Engineer: The target is actinorhodin polyketide synthase: MSANGVTALSIDDFTRILRESAGQDEGVDLSGDIADVSFTDLGYDSLALLEVAGRITRAYGVTLPDEDLDGAETPRAFVDLVNSSLSGS

The starting antibody Fv is: VH: QVQLVQSGAEVKKPGASVKVSCKGSGYTSTDYPIHWVRQAPGQRLEWIGEIFPKYGTTRYNQKFKGRVTLTVDISASTAYMELSSLRSEDTAVYYCARSGLYSAALRIWGQGTLVTVSS VL: DVVMTQSPLSLPVTPGEPASISCRSSQSLQLSPGINLLNWYLQKPGQSPQLLIYGASNRASGVPDRFSGSGSGTDFTLKISRVEAEDVGVYYCMQTLHYPRTFGQGTKVEIK

Folding the sequences together gives this model.
């Protein structure tokens, strides 16, 4: 892709990454439609979330300051934030 | 804007308990941890513990476990730290601070509450 | 507990000159490649601490670009490229990878 053909993060791709990275054996239930379920209700702690966020920001070449991340409480909110950062360049 | 406003200074005798309040404004306290940190005169900052308000889940520095209780009143947007069996070495400024969901970086700090323990 | 060791403990500076503060941890603070859970705070006289740097190298909102952080694993540095009078106070590093969370001893920066 050219510099102006930035690939967006889809909710489906992010959901897949969550299932691959965080595991589903620690009281985290990622079955079903999780896009609007808060990360804390899914069973995530801050270290797990930071690791996932780091993986995504490296993969998509974005930088997400902690203050921007405060509003990303659900998978959908996180995806929207990443895509906002990609398109706002 | 988010602010944390703490209760006023306390003077206590050894063996007593103290309960410090930390009221948040400009946010709900449901999903973001509230941390408690103290600083004795001339000493480094010392982490006491944290509480995750939504379910009341706590983590304590083992140094204080058994003497400290962290609670939250969500309807009042107020966190509390209660420290029991006070000793003179507990004389310190006690801070509450808020981190975000994704890190324990303490971005918002209360003004501090001086607790003096003297006979 | 993870021990955080700062150097120097006292740092007199001339305004306009650079300053550098070291922080060493007794255990690695690396969560994953590129992610180190080390924060820097400034406590100005009579004030609560304020966050300067998070994640070893990221400036908090509103922090001037004369402040920069670097390092990984166990060795970290805070740099002030040109010290200003308002930069006086005590600087603390803090690790947040391990429980309990722990702070360094502090580095007192003052104008000489």
């Amino acid at each position: 892709m050219s510099a102006n053909g930035v690939t967006a993060l889809s909710i489906d791709d992010f959901t897949r990454i969550l299932r691959e990275s965080a595991g589903q054996d620690e009281g985290v239930d990622l079955s079903g439609d999780i896009a609007d379920v808060s990360f804390t209700d899914l069973g995530y702690d801050s270290l797990a979330l930071l690791e996932v966020a780091g993986r995504i920001t490296r993969a998509y070449g974005v930088t997400l300051p902690d203050e921007d991340l405060d509003g990303a409480e659900t998978p959908r909110a996180f995806v929207d934030l990443v895509n906002s950062s990609l398109s706002g360049s | 804007q988010v602010q944390l406003v703490q209760s006023g200074a306390e003077v206590k005798k050894p063996g007593a308990s103290v309960k410090v309040s930390c009221k948040g404004s400009g946010y709900t306290s449901t999903d973001y941890p509230i941390h408690w940190v103290r600083q004795a005169p001339g000493q480094r900052l010392e982490w006491i513990g944290e509480i995750f308000p939504k379910y009341g889940t706590t983590r304590y520095n083992q140094k204080f476990k058994g003497r400290v209780t962290l609670t939250v009143d969500i309807s009042a947007s107020t966190a509390y730290m209660e420290l029991s069996s006070l000793r003179s070495e507990d004389t310190a400024v006690y801070y509450c601070a808020r981190s975000g969901l994704y890190s324990a970086a303490l971005r918002i700090w209360g003004q501090g509450t001086l607790v003096t323990v003297s006979s | 507990d993870v021990v955080m060791t700062q150097s120097p403990l006292s740092l007199p500076v001339t305004p306009g000159e650079p300053a550098s503060i070291s922080c060493r941890s007794s255990q690695s603070l690396q969560l994953s490649p590129g992610i180190n859970l080390l924060n820097w705070y400034l406590q100005k006289p009579g004030q609560s601490p304020q966050l300067l740097i998070y994640g070893a190298s990221n400036r908090a909102s509103g922090v001037p670009d004369r402040f920069s952080g670097s390092g990984s694993g166990t060795d970290f540095t805070l740099k002030i490229s040109r010290v200003e009078a308002e930069d006086v106070g005590v600087y603390y590093c803090m690790q947040t990878l391990h429980y309990p969370r722990t702070f360094g001893q502090g580095t007192k920066v003052e104008i000489k």

Analyst: Every structure and binding effect discussed here is predicted by computation, not measured.

Engineer: Numbering each chain sequentially, what does heavy Ser99Gln in CDR-H3 do?

Analyst: Predicted binding is stronger, and this becomes the reference. Serine has no steady target contact, whereas glutamine hydrogen-bonds to target Ser46, probably thanks to its longer reach. Heavy Lys54 and Tyr55 also gain hydrogen bonds, though heavy Arg107 loses a salt bridge.

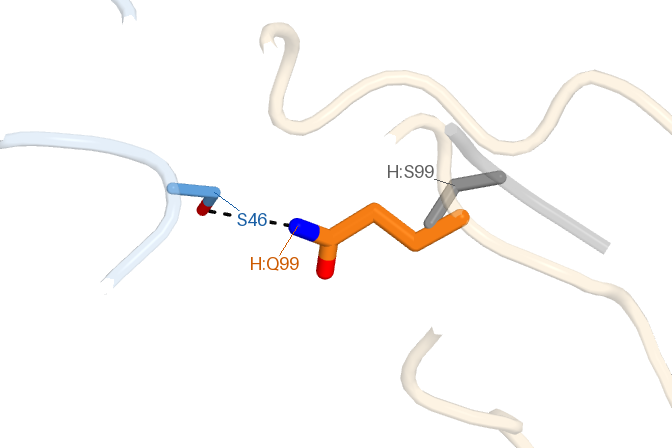
Heavy Ser99Gln beside target Ser46, with the old side chain gray, the new one orange and the target blue. Dashes in these pictures mark polar contacts in a single prediction; some don't hold up in repeat predictions, and the text doesn't count them.

Engineer: What about light Ser32Phe in CDR-L1?

Analyst: The calculation disfavors it. Serine only grazes target Glu51, while phenylalanine rests against it. A nonpolar ring is plausibly a poor neighbor for a carboxylate that prefers water or hydrogen-bond donors.

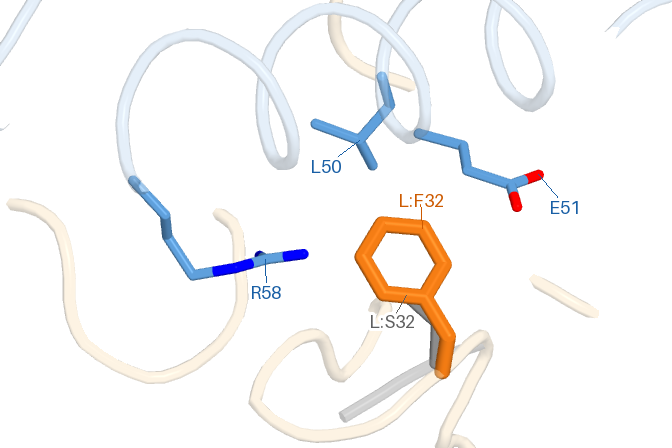
Light Ser32Phe with target Leu50, Glu51 and Arg58.

Engineer: And heavy Asp31Gln in CDR-H1?

Analyst: Predicted binding weakens. Glutamine keeps the hydrogen bond to target Thr40 and removes a negative charge near target Glu73, which looks helpful. However, heavy Lys54 and Tyr55 lose their own bonds to that threonine, which may outweigh the relief.

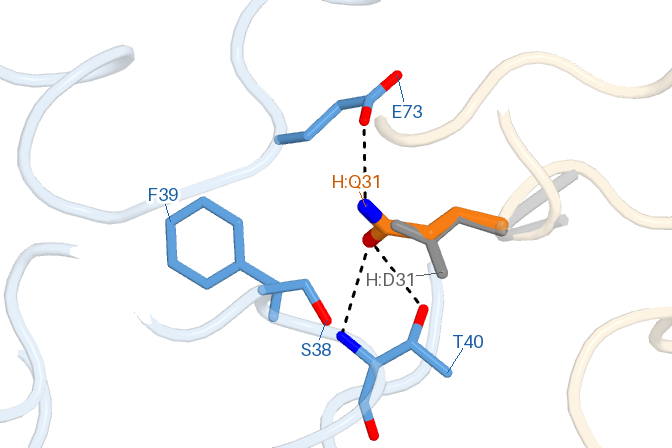
Heavy Asp31Gln with target Ser38, Phe39, Thr40 and Glu73.

Engineer: How does heavy Phe52Leu fare together with light Ile35Leu?

Analyst: The prediction is about level, so the reference stays. Neither residue at heavy 52, in CDR-H2, steadily touches the target. In CDR-L1, leucine keeps isoleucine's contact with target Leu50 and adds Glu51.

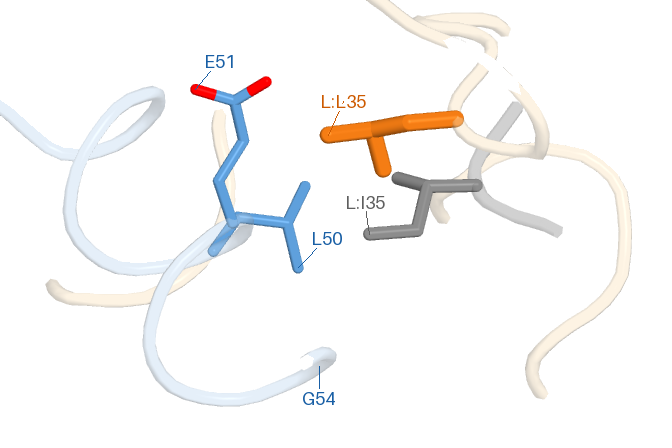
Light Ile35Leu with target Leu50, Glu51 and Gly54.

Engineer: The next round pairs heavy Tyr55Lys with heavy Tyr102Trp. What happens?

Analyst: The pair is disfavored by the calculation. Heavy Tyr55 hydrogen-bonds to target Asp41 and the Thr40 backbone, and lysine makes neither bond. In CDR-H3, tryptophan retains most of tyrosine's hydrophobic contacts. The lost bonds are a plausible cause, but the mutations are not separated.

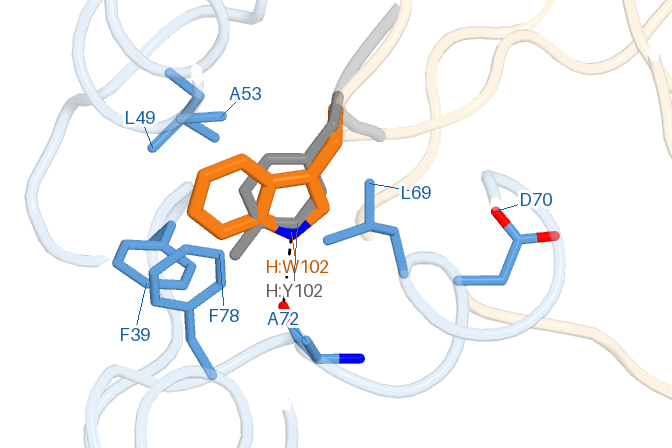
Heavy Tyr102Trp among target Phe39, Leu49, Ala53, Leu69, Ala72 and Phe78.

Engineer: What comes of light Ser61His in CDR-L2?

Analyst: Predicted binding is essentially unchanged, and serine stays. Both residues lie against target Glu67 and hydrogen-bond to it, so they appear to do the same job.

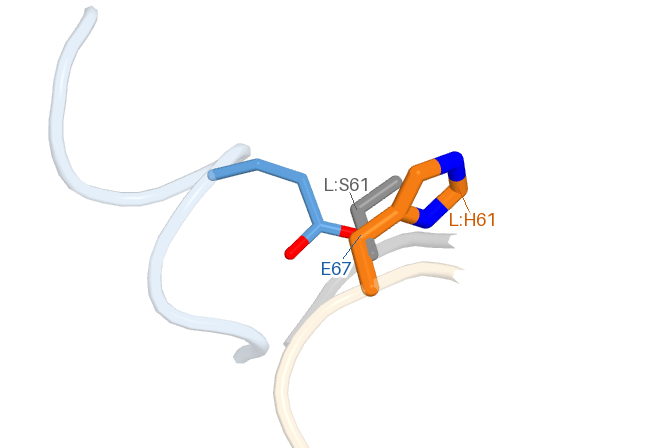
Light Ser61His with target Glu67.

Engineer: And heavy Gly100Arg in CDR-H3?

Analyst: That gives weaker predicted binding. Glycine hardly meets the target, while arginine forms salt bridges with its Asp66 and Asp70. However, the backbone of heavy Leu101 loses its hydrogen bond to target Asp70. Glycine may permit a loop shape worth more than the added charge pairs.

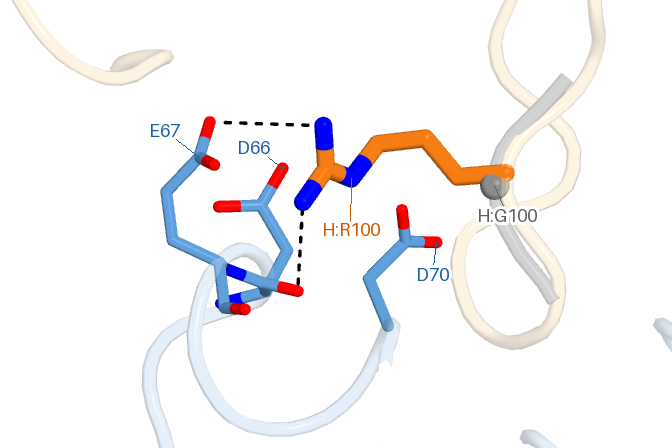
Heavy Gly100Arg with target Asp66, Glu67 and Asp70.

Engineer: What does heavy Asp31Arg do?

Analyst: The calculation disfavors it. Arginine trades aspartate's contacts with target Thr40 for a salt bridge to Asp41, while heavy Lys54 loses its links to target Ser38, Thr40 and Asp41. Both replacements at heavy 31 disturb that lysine, so aspartate may help position it.

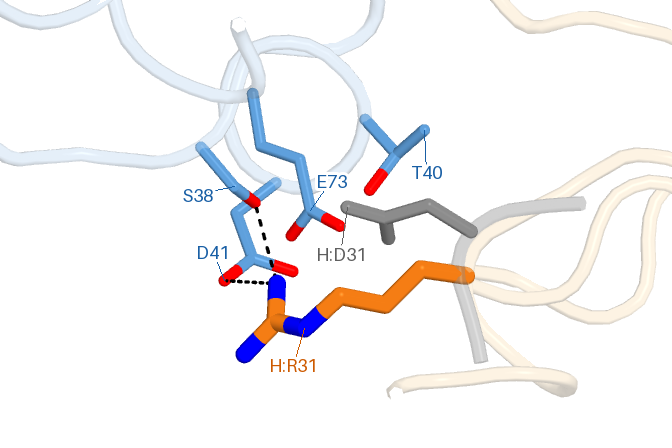
Heavy Asp31Arg with target Ser38, Thr40, Asp41 and Glu73.

Engineer: Suppose heavy Tyr102Trp comes with heavy Ala104Leu?

Analyst: The calculation shows no clear preference, and neither is kept. Tryptophan again occupies tyrosine's hydrophobic site. Leucine lies against target Ser46 and Leu47, where alanine only brushes the latter, but light Leu37 loses its contact with target Leu47. Gains and losses may cancel.

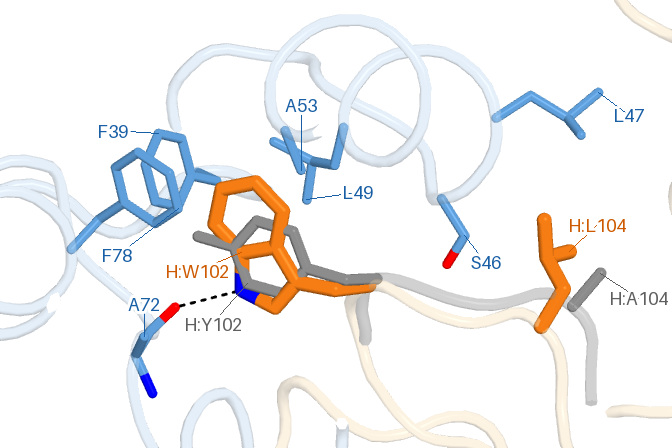
Heavy Tyr102Trp and Ala104Leu with target Phe39, Ser46, Leu47, Leu49 and Phe78.

Engineer: And heavy Tyr102Gly?

Analyst: Predicted binding is far weaker. Tyrosine nestles among target Phe39, Leu49, Ala53, Leu69, Ala72 and Phe78 and hydrogen-bonds to the Ala72 backbone. The glycine variant cannot be placed reliably, so its contacts are unknown, but removing the ring probably removes a hydrophobic anchor.

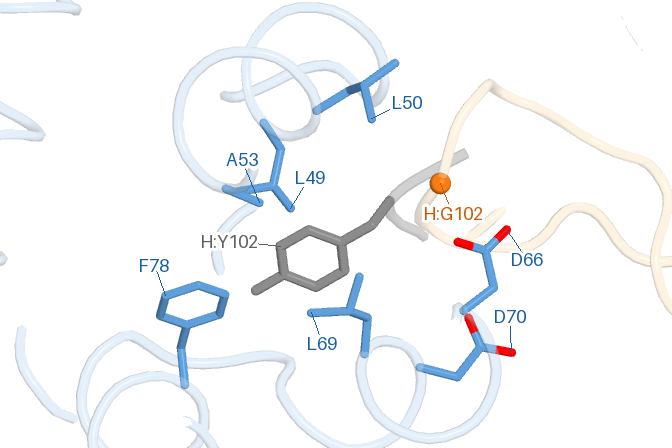
Heavy Tyr102Gly with target Leu49, Ala53, Leu69 and Phe78.

Engineer: How about heavy Tyr32Trp in CDR-H1?

Analyst: It is disfavored by the calculation. Tyrosine sits against target Asp70 and hydrogen-bonds to its backbone and to Glu73. Tryptophan gives these up and merely skims target Thr40, perhaps because its larger ring fits poorly here.

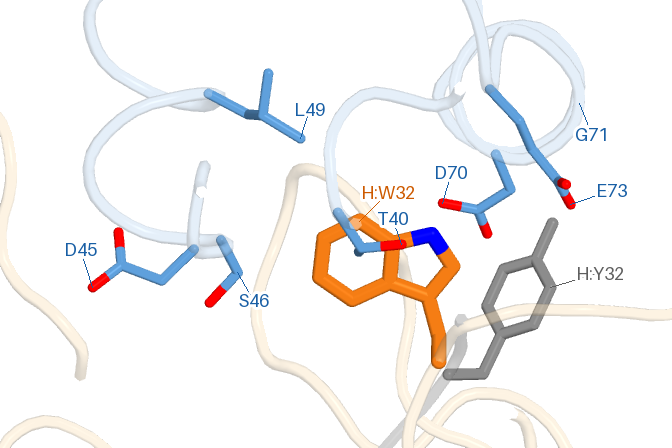
Heavy Tyr32Trp with target Thr40, Asp70, Gly71 and Glu73.

Engineer: What about heavy Tyr32His with heavy Phe52Leu?

Analyst: The calculation favors the pair, and both enter the reference. Histidine keeps tyrosine's contacts with target Asp70 but not the bond to Glu73, and heavy 52 still makes no steady contact. Heavy Arg107 replaces heavy Arg98 in a salt bridge to target Asp70. These contacts do not clearly explain the gain, and neither mutation can take sole credit.

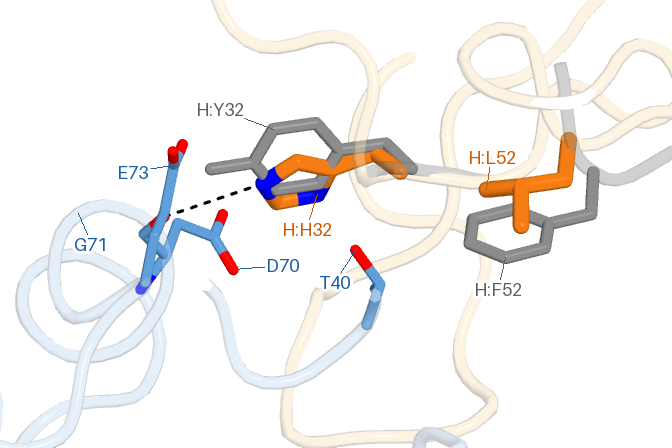
Heavy Tyr32His and Phe52Leu with target Thr40, Asp70, Gly71 and Glu73.

Engineer: What does light Ala60Gly in CDR-L2 do?

Analyst: Predicted binding stays about the same, so alanine remains. Neither residue has a lasting contact with the target.

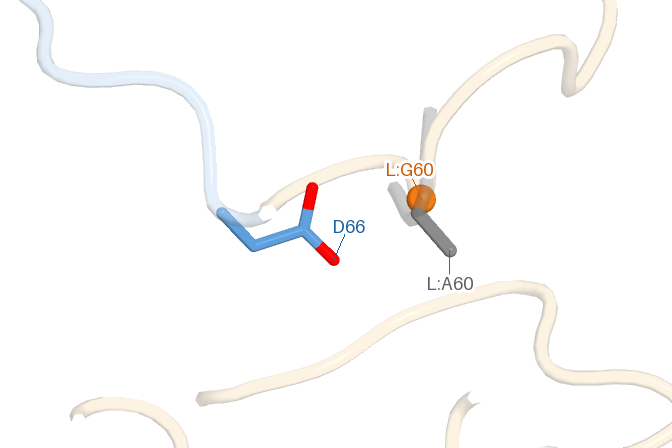
Light Ala60Gly with target Asp66.

Engineer: And heavy Tyr102Phe?

Analyst: It roughly ties in the calculation, and the reference keeps tyrosine. Phenylalanine loses the hydrogen bond to the target's Ala72 backbone, but preserves the hydrophobic contacts and adds target Phe39. This suggests that the ring matters more than the hydroxyl.

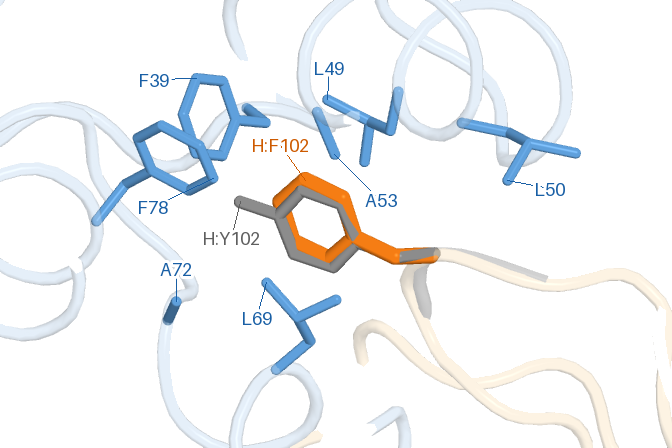
Heavy Tyr102Phe among target Phe39, Leu49, Ala53, Leu69, Ala72 and Phe78.

Engineer: How does light Leu37Val in CDR-L1 fare?

Analyst: Predicted binding is stronger, and valine joins the reference. Leucine touches target Leu47, whereas valine meets both Leu47 and Leu50. Light Tyr54 also reaches target Leu50, so the shorter side chain may let these nonpolar surfaces settle together.

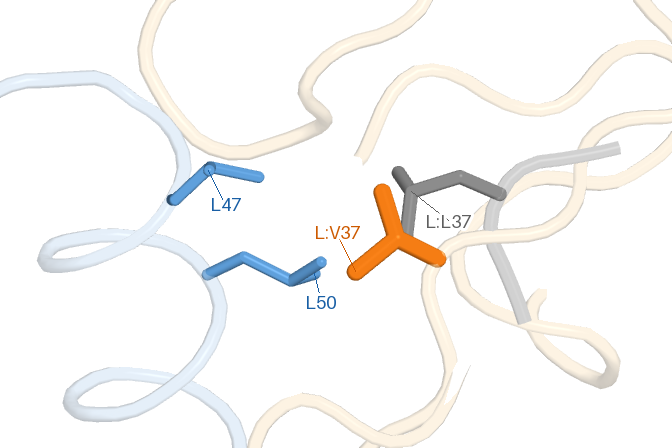
Light Leu37Val with target Leu47 and Leu50.

Engineer: What happens with heavy His32Val plus light Val37His?

Analyst: The calculation strongly disfavors them. Valine at heavy 32 loses histidine's contact with target Asp70. Histidine at light 37 still meets target Leu47 and Leu50 and adds a hydrogen bond to Glu51, but light Tyr54 comes away from target Leu50. The lost contacts, a polar ring on a nonpolar patch, or both could be responsible.

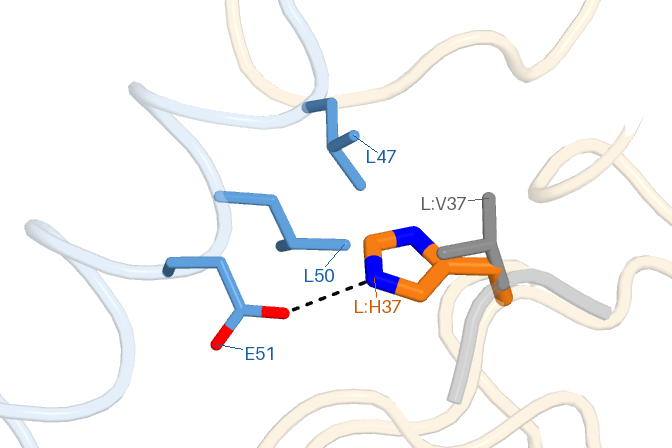
Light Val37His with target Leu47, Leu50 and Glu51.

Engineer: Which design is best overall?

Analyst: The reference carrying heavy Tyr32His, Phe52Leu and Ser99Gln with light Leu37Val has far stronger predicted binding than the start. Its sequence is: VH: QVQLVQSGAEVKKPGASVKVSCKGSGYTSTDHPIHWVRQAPGQRLEWIGEILPKYGTTRYNQKFKGRVTLTVDISASTAYMELSSLRSEDTAVYYCARQGLYSAALRIWGQGTLVTVSS VL: DVVMTQSPLSLPVTPGEPASISCRSSQSLQLSPGINVLNWYLQKPGQSPQLLIYGASNRASGVPDRFSGSGSGTDFTLKISRVEAEDVGVYYCMQTLHYPRTFGQGTKVEIK

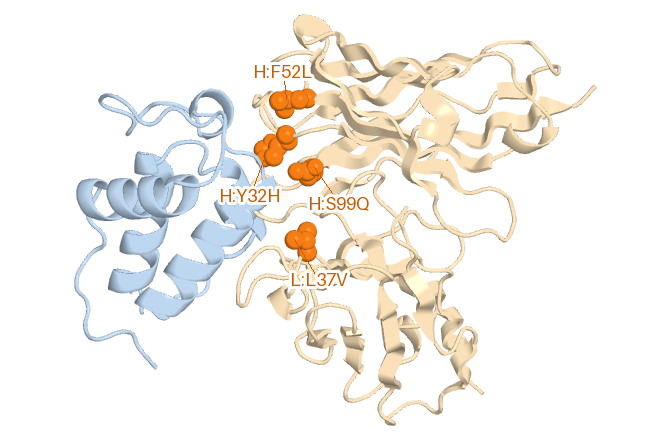
The whole final complex, with the target pale blue, the binder pale orange and the side chains that differ from the start as orange spheres.

Engineer: So what does this target want from a binder?

Analyst: The predictions favor an aromatic ring at heavy 102, set among target Leu49, Ala53, Leu69, Ala72 and Phe78. Tyrosine and phenylalanine serve about equally. They also favor a compact nonpolar residue at light 37, against target Leu47 and Leu50.

Around those patches, the preferred design uses polar side chains: heavy Gln99 for target Ser46, heavy Lys54 and Tyr55 for target Asp41, and heavy Arg107 for target Asp66 and Asp70. A single ring at heavy 32 appears to suit target Asp70, with histidine favored when paired with heavy Leu52.

The calculations argue against stripping the ring from heavy 102, putting tryptophan at heavy 32 or phenylalanine at light 32, and replacing heavy Asp31 with glutamine. Although the site is acidic, arginine at heavy 31 or 100 also weakens predicted binding, and in both cases its new salt bridges come with the loss of a neighbor's contacts.